# Mutations in a Minibinder for an HPt Domain-Containing Protein

The target is an HPt domain-containing protein from Solirubrobacterales, and the sequence shown may be one domain of it.

Target sequence: MALSETPLAQLPDTVQTAIDKLRGEMGGDGPLRMMVGLWVDQLESLLEDLRLGARHGDGGQLAAAAHRLKGTCALLGAHDLRARAAAIELAGLDGLPRTVEEDVDRFAVEARAFARLLESLR

Starting minibinder sequence: VRRRRSERFRRNVREFVRLMQEFLRRRLRRALDRAGGDPEARRRAIRRFARRARRFARRIYTILFGD

In silico complex, binder last:
């Protein structure tokens, strides 16, 4: 089963475009796979930072983790995830709405699903 | 646990940087070989290499800091 070919086609068009651009900039699939691997490898740590920031009311921790996720999602063309991360960042800066834990949980589900699709590129 | 995960991530980033520097150096070497002794072609190859290196550094910076 050729999973590497199938999972790429399942990615949103904006992600495919960003990956093609990065592949060209980096000179091939090898460096691209390593960059994707770095994104996947740090995801659980960043999600834990979001969760703890939301749970403990630490807006600074929440905003910092969300900022990193916002930038790295933008890099990969994951614009829906980027928009959610941007909203969470603002929540951390502006005083943590009551929905913040739910927003973080929803983001984590979607981010993990995205990471599973990216696994074929490692 | 968290400190160990952070140390492993930093090691992985450093290894990625070393590998990317090697890839970029190989591309520059090939471009200089194609340019031969032509000074202008060699300068263009070096400028292209520098642009690629700056873009790579920018991508790493985004991964590390979200900017």
């Amino acid at each position: 089963m050729a999973l590497s070919e199938t999972p790429l086609a399942q990615l949103p068009d904006t992600v495919q475009t960003a990956i093609d651009k990065l592949r060209g900039e980096m000179g091939g699939d090898g460096p691209l796979r390593m960059m994707v691997g770095l994104w996947v490898d740090q995801l659980e740590s960043l999600l834990e930072d979001l969760r703890l920031g939301a749970r403990h009311g630490d807006g600074g921790q929440l905003a910092a983790a969300a900022h990193r996720l916002k930038g790295t999602c933008a890099l990969l063309g994951a614009h829906d995830l980027r928009a959610r991360a941007a909203a969470i960042e603002l929540a951390g800066l502006d005083g943590l709405p009551r929905t913040v834990e739910e927003d973080v949980d929803r983001f984590a589900v979607e981010a993990r699903a995205f990471a599973r699709l990216l696994e074929s590129l490692r | 646990v968290r400190r160990r995960r952070s140390e492993r991530f930093r090691r992985n980033v450093r290894e990625f940087v070393r590998l990317m520097q090697e890839f970029l150096r190989r591309r520059l070497r090939r471009a200089l070989d194609r340019a031969g002794g032509d000074p202008e072609a060699r300068r263009r190859a070096i400028r292209r290499f520098a642009r690629r290196a700056r873009r790579f550094a920018r991508r790493i910076y985004t991964i590390l800091f979200g900017d």

Every structure and every outcome here is computed, not measured: a model predicts each complex, and each mutation's effect is judged by comparing the modelled interfaces.

## Leucine 64 to glutamine

What happens when leucine 64 to glutamine is made in the binder's second helix? In the starting design, the parent sequence for now, the backbone of Leu64 hydrogen-bonds to the target's Arg68.

The variant is predicted to bind about as well as its parent, which stays in place. Gln64 now only skirts Arg68, while the binder's Ile63 gains contact with the target's Leu75. One contact fades as another appears, which may be why little changes.

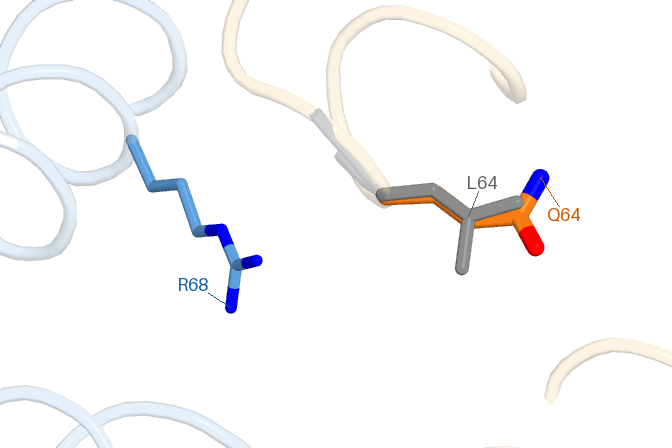
Leucine 64 to glutamine, with the old side chain in gray, the new one in orange and the target's Arg68 in blue. Each close-up shows one of several predicted models, with close polar atoms joined by dashes; only those that persist from model to model count as bonds in the text.

## Phenylalanine 23 to tyrosine, arginine 27 to alanine

Two mutations now fall in the first helix: phenylalanine 23 to tyrosine and arginine 27 to alanine. Phe23 has no steady contact with the target, and Arg27 only comes near the target's Gly27. Does the pair matter?

It is predicted to weaken binding strongly, and the parent sequence is kept. The model finds no reliable placement for either new residue. Since the old residues made so little contact, the contacts don't explain the size of the loss.

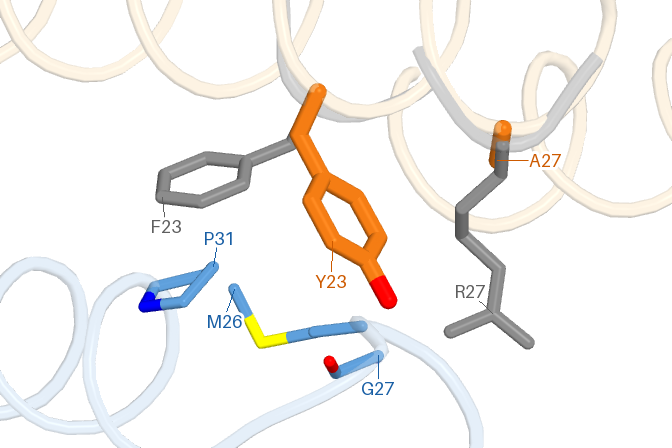
Phenylalanine 23 to tyrosine and arginine 27 to alanine, laid onto the parent's pose, with the target's Met26, Gly27 and Pro31.

## Phenylalanine 9 to glutamine, methionine 20 to glutamine

Can glutamine stand in for two nonpolar residues of the first helix? Phenylalanine 9 to glutamine alters a residue resting against the target's Leu38 and Gln42; methionine 20 to glutamine alters one that touches the target's Met26 and Pro31.

The double variant is predicted to weaken binding, so neither mutation is carried forward. Neither glutamine is placed with confidence. A likely reason is that polar side chains suit these largely nonpolar surroundings poorly, though the two effects can't be separated.

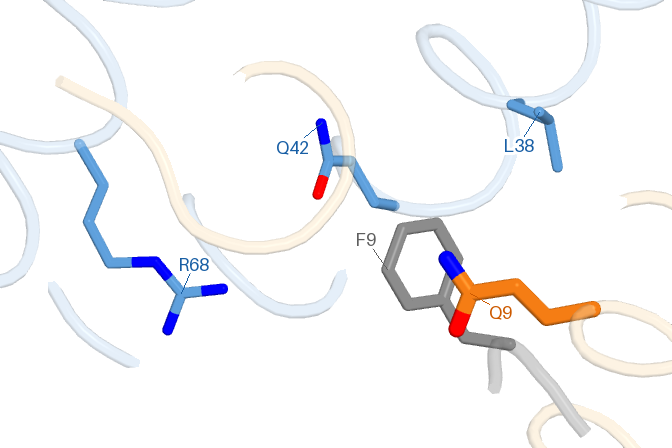
Phenylalanine 9 to glutamine, with the target's Leu38, Gln42 and Arg68.

## Phenylalanine 9 to isoleucine, threonine 62 to isoleucine

If position 9 stays nonpolar but loses its ring, is that enough? Phenylalanine 9 to isoleucine tests this, alongside threonine 62 to isoleucine in the second helix, where Thr62 lies against the target's Gly71 and Leu75.

Binding is predicted to weaken strongly, and the parent sequence stands. No dependable contacts emerge for either isoleucine. Perhaps the bulkier residue 62 crowds the surface at Gly71, but the loss of the ring at position 9 could contribute just as well.

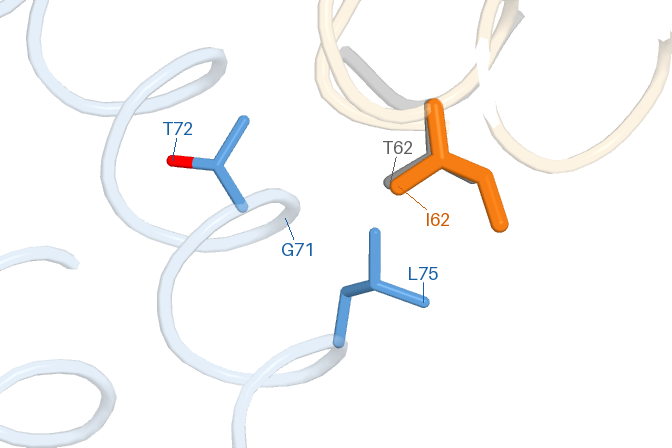
Threonine 62 to isoleucine, with the target's Gly71, Thr72 and Leu75.

## Phenylalanine 9 to lysine

Here position 9 is tested alone, by phenylalanine 9 to lysine. What does a positive charge do where the aromatic ring met the target's Leu38 and Gln42?

The variant is predicted to weaken binding and is set aside. Lys9 has no trustworthy position in the model. With nothing else altered, the loss belongs to this substitution, probably because a charged chain is a poor partner for Leu38.

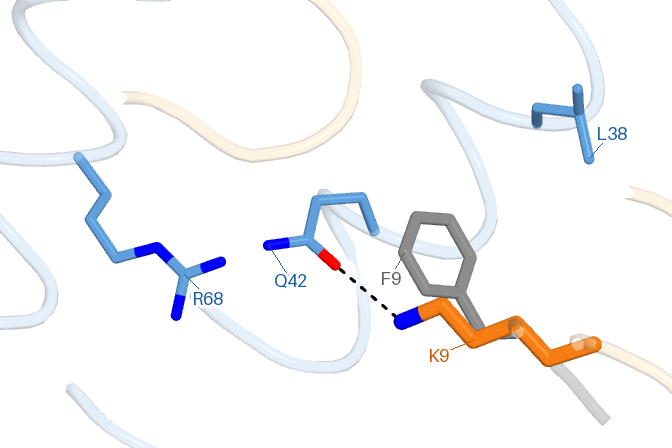
Phenylalanine 9 to lysine, with the target's Leu38, Gln42 and Arg68.

## Arginine 59 to asparagine

Arg59, in the second helix, forms a salt bridge with the target's Glu25 and lies along the target's Leu22 and Leu75, although it also sits near the like-charged Lys21. How much depends on it when the only mutation is arginine 59 to asparagine?

A great deal, by the model's account: the mutation is predicted to weaken binding strongly, and arginine is retained. Asn59 has no reliable pose. Being shorter and uncharged, it can't form a salt bridge with Glu25, which plausibly accounts for much of the loss.

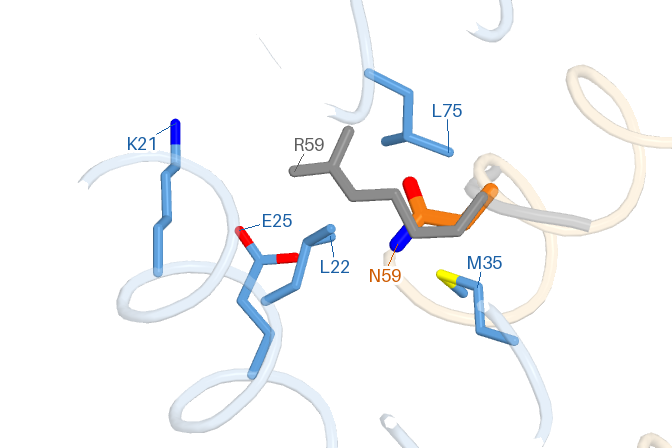
Arginine 59 to asparagine, laid onto the parent's pose, with the target's Lys21, Leu22, Glu25, Met35 and Leu75.

## Arginine 59 to phenylalanine, leucine 64 to valine

Could a large nonpolar side chain at position 59 make up for the missing charge by using Leu22 and Leu75 of the target? Arginine 59 to phenylalanine is paired with leucine 64 to valine, at the residue whose backbone bonds to the target's Arg68.

The pair is predicted to weaken binding strongly, leaving the parent sequence unchanged. Neither new residue settles into a confident position. Phenylalanine also lacks the charge to pair with Glu25, a probable factor, though valine 64 may share the blame.

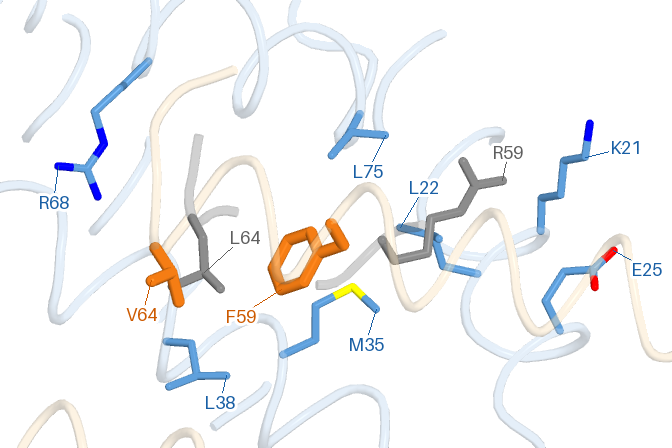
Arginine 59 to phenylalanine and leucine 64 to valine, with the target's Lys21, Leu22, Glu25, Met35, Leu38, Arg68 and Leu75.

## Isoleucine 63 to leucine

Isoleucine and leucine have the same atoms, branched differently. Does isoleucine 63 to leucine matter in the second helix, where Ile63 touches the target's Met35 and Leu38?

This single mutation is predicted to strengthen binding by a large margin, and the variant becomes the parent sequence. Leu63 keeps both old contacts, adds the target's Trp39 and Leu75, and its backbone hydrogen-bonds to the target's Gln42. The binder's Phe9 also reaches Asp41. Leucine's shape apparently fits this nonpolar patch better.

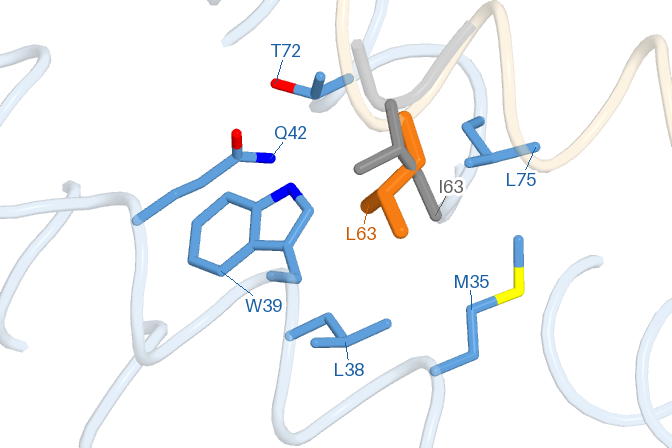
Isoleucine 63 to leucine, with the target's Met35, Leu38, Trp39, Gln42, Thr72 and Leu75.

## Arginine 5 to valine, leucine 19 to valine

With Leu63 in place, what do two valines do in the first helix? Arginine 5 to valine changes a residue with no steady contact; leucine 19 to valine trims one that rests on the target's Met34.

Together they are predicted to strengthen binding, and both are carried forward. Val19 still meets Met34, Val5 still touches nothing steadily, and the binder's Glu15 now reaches Met34 too. The smaller residue 19 may make room for that contact, but the pair can't be divided into separate gains.

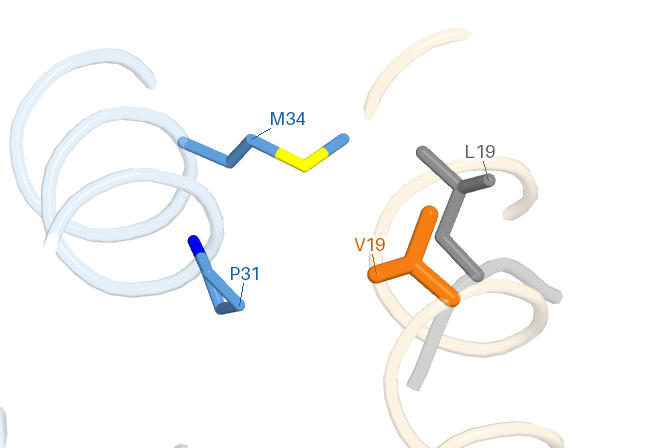
Leucine 19 to valine, with the target's Pro31 and Met34.

## Valine 19 to isoleucine

Would a little more bulk help at the same spot? Valine 19 to isoleucine adds a single carbon to a residue already touching the target's Met34.

The variant is predicted to weaken binding strongly, so valine remains. Ile19 still contacts Met34, but the binder's Glu15 no longer does. The added size may disturb the neighbouring fit, though so small a change in contacts hardly explains so large a drop.

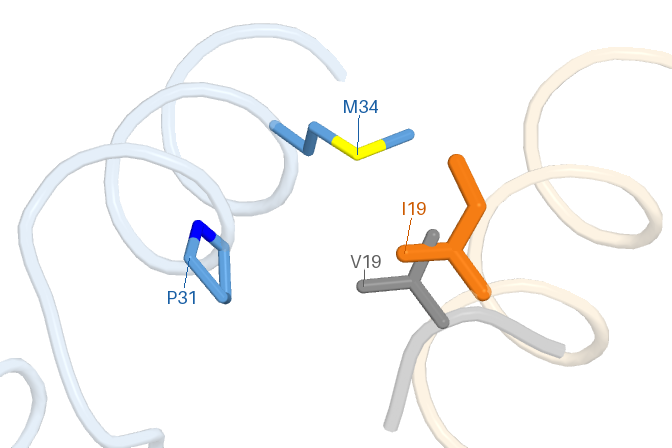
Valine 19 to isoleucine, with the target's Pro31 and Met34.

## Arginine 2 to threonine, leucine 64 to alanine

How much do the two ends of the binder matter? Arginine 2 to threonine alters a residue that only comes near the target's Ser45 and Glu48. Leucine 64 to alanine shortens the one whose backbone bonds to Arg68.

Both mutations are dropped, since the pair is predicted to weaken binding strongly. Neither new residue is placed reliably. The contacts don't account for this: Arg2 had little to lose, and alanine still has a backbone that could bond.

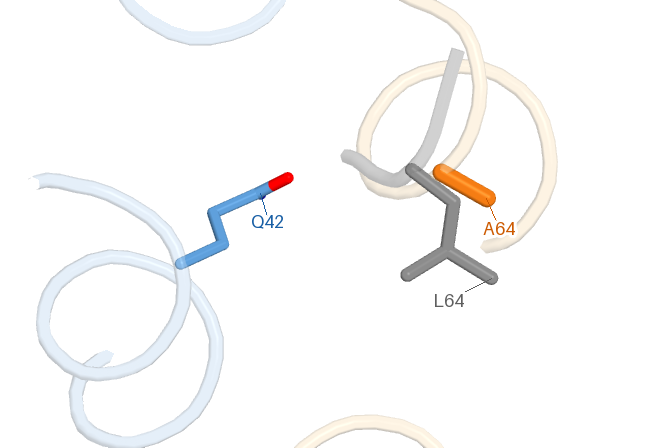
Leucine 64 to alanine, with the target's Gln42.

## Valine 13 to lysine

Val13, in the first helix, sits against the target's Leu38. Can that place accept a charge, with valine 13 to lysine as the only mutation?

Binding is predicted to weaken strongly, and the parent sequence is kept. Lys13 finds no confident pose. The likely trouble is a long, charged chain where a small nonpolar one faced a leucine.

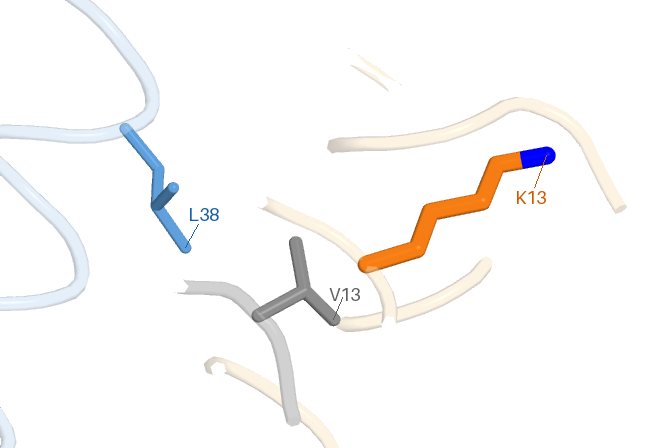
Valine 13 to lysine, with the target's Leu38.

## Asparagine 12 to arginine, glutamate 15 to alanine, phenylalanine 16 to leucine, methionine 20 to valine

What if one face of the first helix is revised at four places? Asparagine 12 to arginine replaces a residue that merely approaches the target's Leu38 and Asp41. Glutamate 15 to alanine removes a contact with Met34. Phenylalanine 16 to leucine shrinks a residue spanning Met26, Pro31, Met34, Met35 and Leu38, and methionine 20 to valine trims one touching Met26 and Pro31.

The set is predicted to strengthen binding, and all four mutations enter the parent sequence. Arg12 forms a salt bridge with Asp41 and lies on Leu38, despite the like-charged Arg122 nearby. Leu16 keeps Pro31, Met34 and Met35; Val20 keeps Met26; Val19 moves from Met34 to Pro31. The new charge pairing may outweigh the contacts given up, but no single mutation can claim the gain.

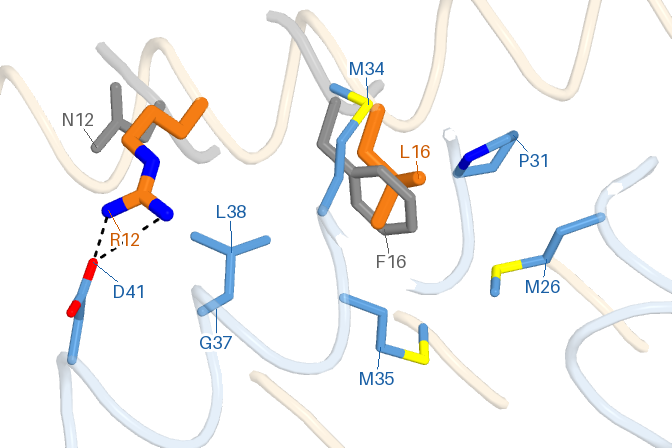
Phenylalanine 16 to leucine and asparagine 12 to arginine, with the target's Met26, Pro31, Met34, Met35, Gly37, Leu38 and Asp41.

## Leucine 16 to isoleucine, phenylalanine 23 to isoleucine, threonine 62 to serine, leucine 64 to glutamine

Do four fairly modest swaps preserve this interface? Leucine 16 to isoleucine affects contacts with Pro31, Met34 and Met35. Phenylalanine 23 to isoleucine replaces a ring now resting on the target's Met26 and Gly27. Threonine 62 to serine touches the contact with Gly71, and leucine 64 to glutamine the residue whose backbone bonds to Arg68.

The combination is predicted to weaken binding strongly and is not adopted. Ile16 loses Pro31, Ile23 trades Met26 for Pro31, and Ser62 makes only loose contact, while the backbone bond at 64 survives. Elsewhere, Val13 leaves Leu38 and Leu63 loses its bond to Gln42. Less nonpolar contact is a plausible cause, with no one mutation singled out.

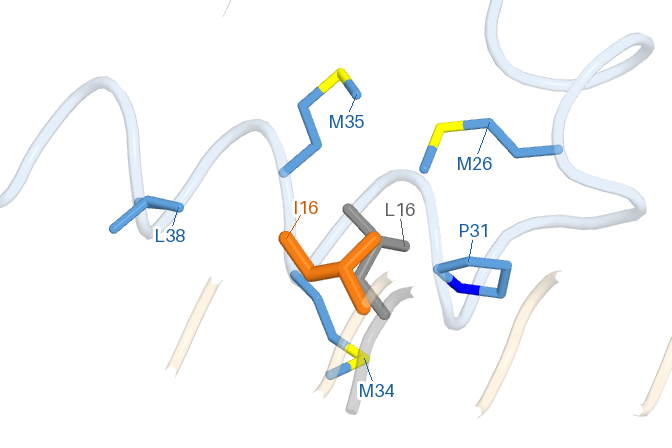
Leucine 16 to isoleucine, with the target's Met26, Pro31, Met34, Met35 and Leu38.

## Leucine 16 to proline, arginine 59 to tyrosine, leucine 64 to valine, phenylalanine 65 to tyrosine

Can tyrosine replace Arg59, which contacts Leu22 and Leu75 and pairs with Glu25? Arginine 59 to tyrosine comes with leucine 16 to proline, at the residue against Pro31, Met34 and Met35; leucine 64 to valine, at the backbone bond to Arg68; and phenylalanine 65 to tyrosine, where Phe65 only grazes His67 and Arg68.

The variant is predicted to weaken binding strongly, so the parent sequence holds. Tyr59 touches Leu22, Met35 and Leu75, and its side chain hydrogen-bonds to the backbone of Met35, but the salt bridge to Glu25 is gone. The whole pose shifts, and Arg12 loses Asp41. Proline, which tends to disrupt helices, is one suspect among four mutations.

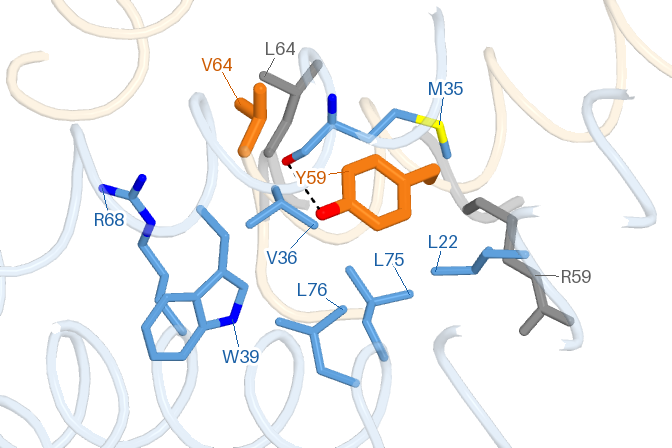
Arginine 59 to tyrosine and leucine 64 to valine, with the target's Leu22, Met35, Val36, Trp39, Arg68, Leu75 and Leu76.

## Arginine 4 to aspartate

Does reversing a charge matter at a residue with no steady target contact? Arginine 4 to aspartate asks this near the start of the first helix.

Binding is predicted to stay about the same, and the parent sequence is unchanged. Asp4 touches nothing steadily either, although the binder's Arg2 now forms a salt bridge with the target's Asp49. Position 4 probably lies too far from the target to count for much.

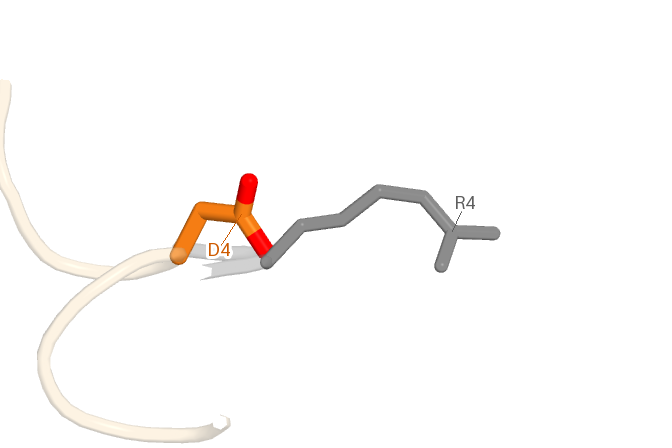
Arginine 4 to aspartate, with no target residue close enough to be drawn.

## Arginine 59 to asparagine, leucine 63 to isoleucine

What if two positions return to residues already seen? Arginine 59 to asparagine removes the partner of Glu25, and leucine 63 to isoleucine replaces the residue that touches Leu38 and Leu75 and bonds through its backbone to Gln42.

The pair is predicted to weaken binding, and neither mutation is kept. Asn59 does hydrogen-bond to Glu25 and touch Leu75, but it loses Leu22. Ile63 contacts Met35 and Leu75 without Leu38 or the bond to Gln42. An uncharged partner for Glu25 is probably a weaker substitute, though both positions may contribute.

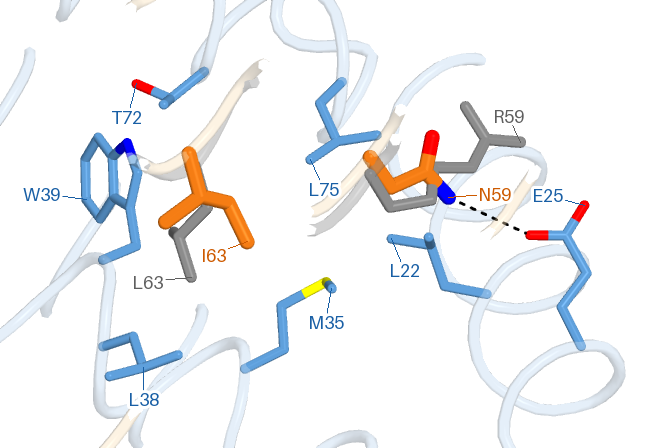
Leucine 63 to isoleucine and arginine 59 to asparagine, with the target's Leu22, Glu25, Met35, Leu38, Trp39, Thr72 and Leu75.

## Arginine 27 to serine, phenylalanine 56 to glutamate

How does a negative charge fare beside the target's Met26? Phenylalanine 56 to glutamate replaces a ring resting on that methionine, while arginine 27 to serine changes a residue that only nears Gly24.

Together they are predicted to weaken binding strongly, and both are rejected. Glu56 lies close to the target's Glu25, Ser27 has no steady contact, and Val20 loses Met26. Repulsion between the two glutamates is a likely contributor, although serine 27 can't be cleared.

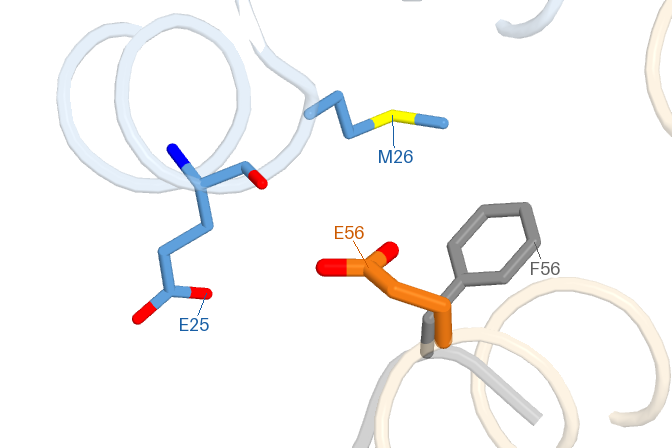
Phenylalanine 56 to glutamate, with the target's Glu25 and Met26.

## Leucine 63 to aspartate, aspartate 67 to asparagine

Finally, can an acid serve at position 63, among Leu38, Leu75 and Gln42? Leucine 63 to aspartate is joined by aspartate 67 to asparagine, at a loop residue that hydrogen-bonds to the target's His67.

Binding is predicted to weaken strongly, so the parent sequence survives. Asp63 keeps Leu75 and gains a backbone-to-backbone hydrogen bond with Thr72, but loses Leu38 and Gln42; Asn67 loses His67. A charge in a nonpolar patch probably costs more than the new bond returns, with asparagine 67 a possible second cause.

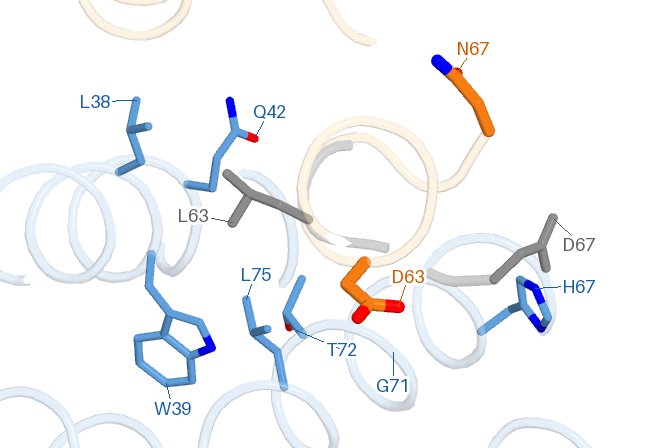
Leucine 63 to aspartate and aspartate 67 to asparagine, with the target's Leu38, Trp39, Gln42, His67, Gly71, Thr72 and Leu75.

## The final design

The best design is the parent sequence reached with the four-mutation change at positions 12, 15, 16 and 20. It also carries leucine 63, valine 5 and valine 19, and is predicted to bind far more strongly than the starting design.

Final minibinder sequence: VRRRVSERFRRRVRALVRVVQEFLRRRLRRALDRAGGDPEARRRAIRRFARRARRFARRIYTLLFGD

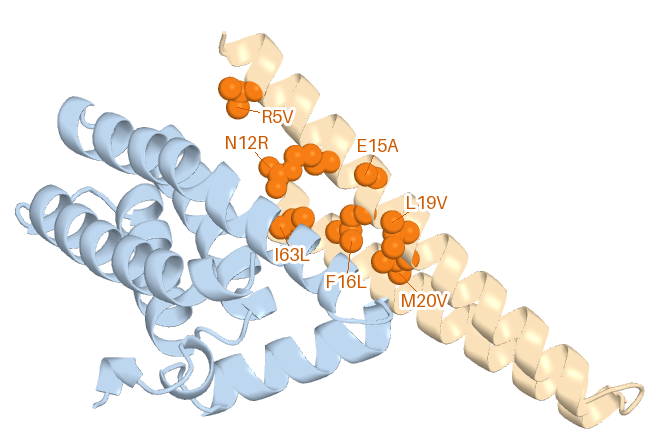
The whole final complex, with the target in pale blue, the binder in pale orange and the side chains that differ from the start as orange spheres.

## What this target wants from a binder

The predictions favor a nonpolar strip flanked by well-placed charges. Position 63 offers the clearest lesson: leucine, facing the target's Leu38 and Leu75, does far better than isoleucine in a direct test. Position 13 wants a small nonpolar residue and position 9 an aromatic one, since lysine alone does harm at each. Position 19 favors valine over isoleucine, although the contacts don't fully show why.

Position 59 wants arginine, which pairs with the target's Glu25 while lying along Leu22 and Leu75. Asparagine alone costs much there, and phenylalanine and tyrosine appear only in weakened combinations. Arginine 12, opposite Asp41, looks useful, as do leucine 16 and valine 20, but they arrived together with alanine 15, so their separate worth is unknown.

Phe23, Phe56, Thr62 and Asp67 are best kept, with less certainty, because they were changed only in company. Position 64 contributes through its backbone, and glutamine there was neutral when tested alone. Position 4 seems free to vary. Above all, the predictions advise against placing charges on the nonpolar strip, and probably against adding a negative charge near Glu25.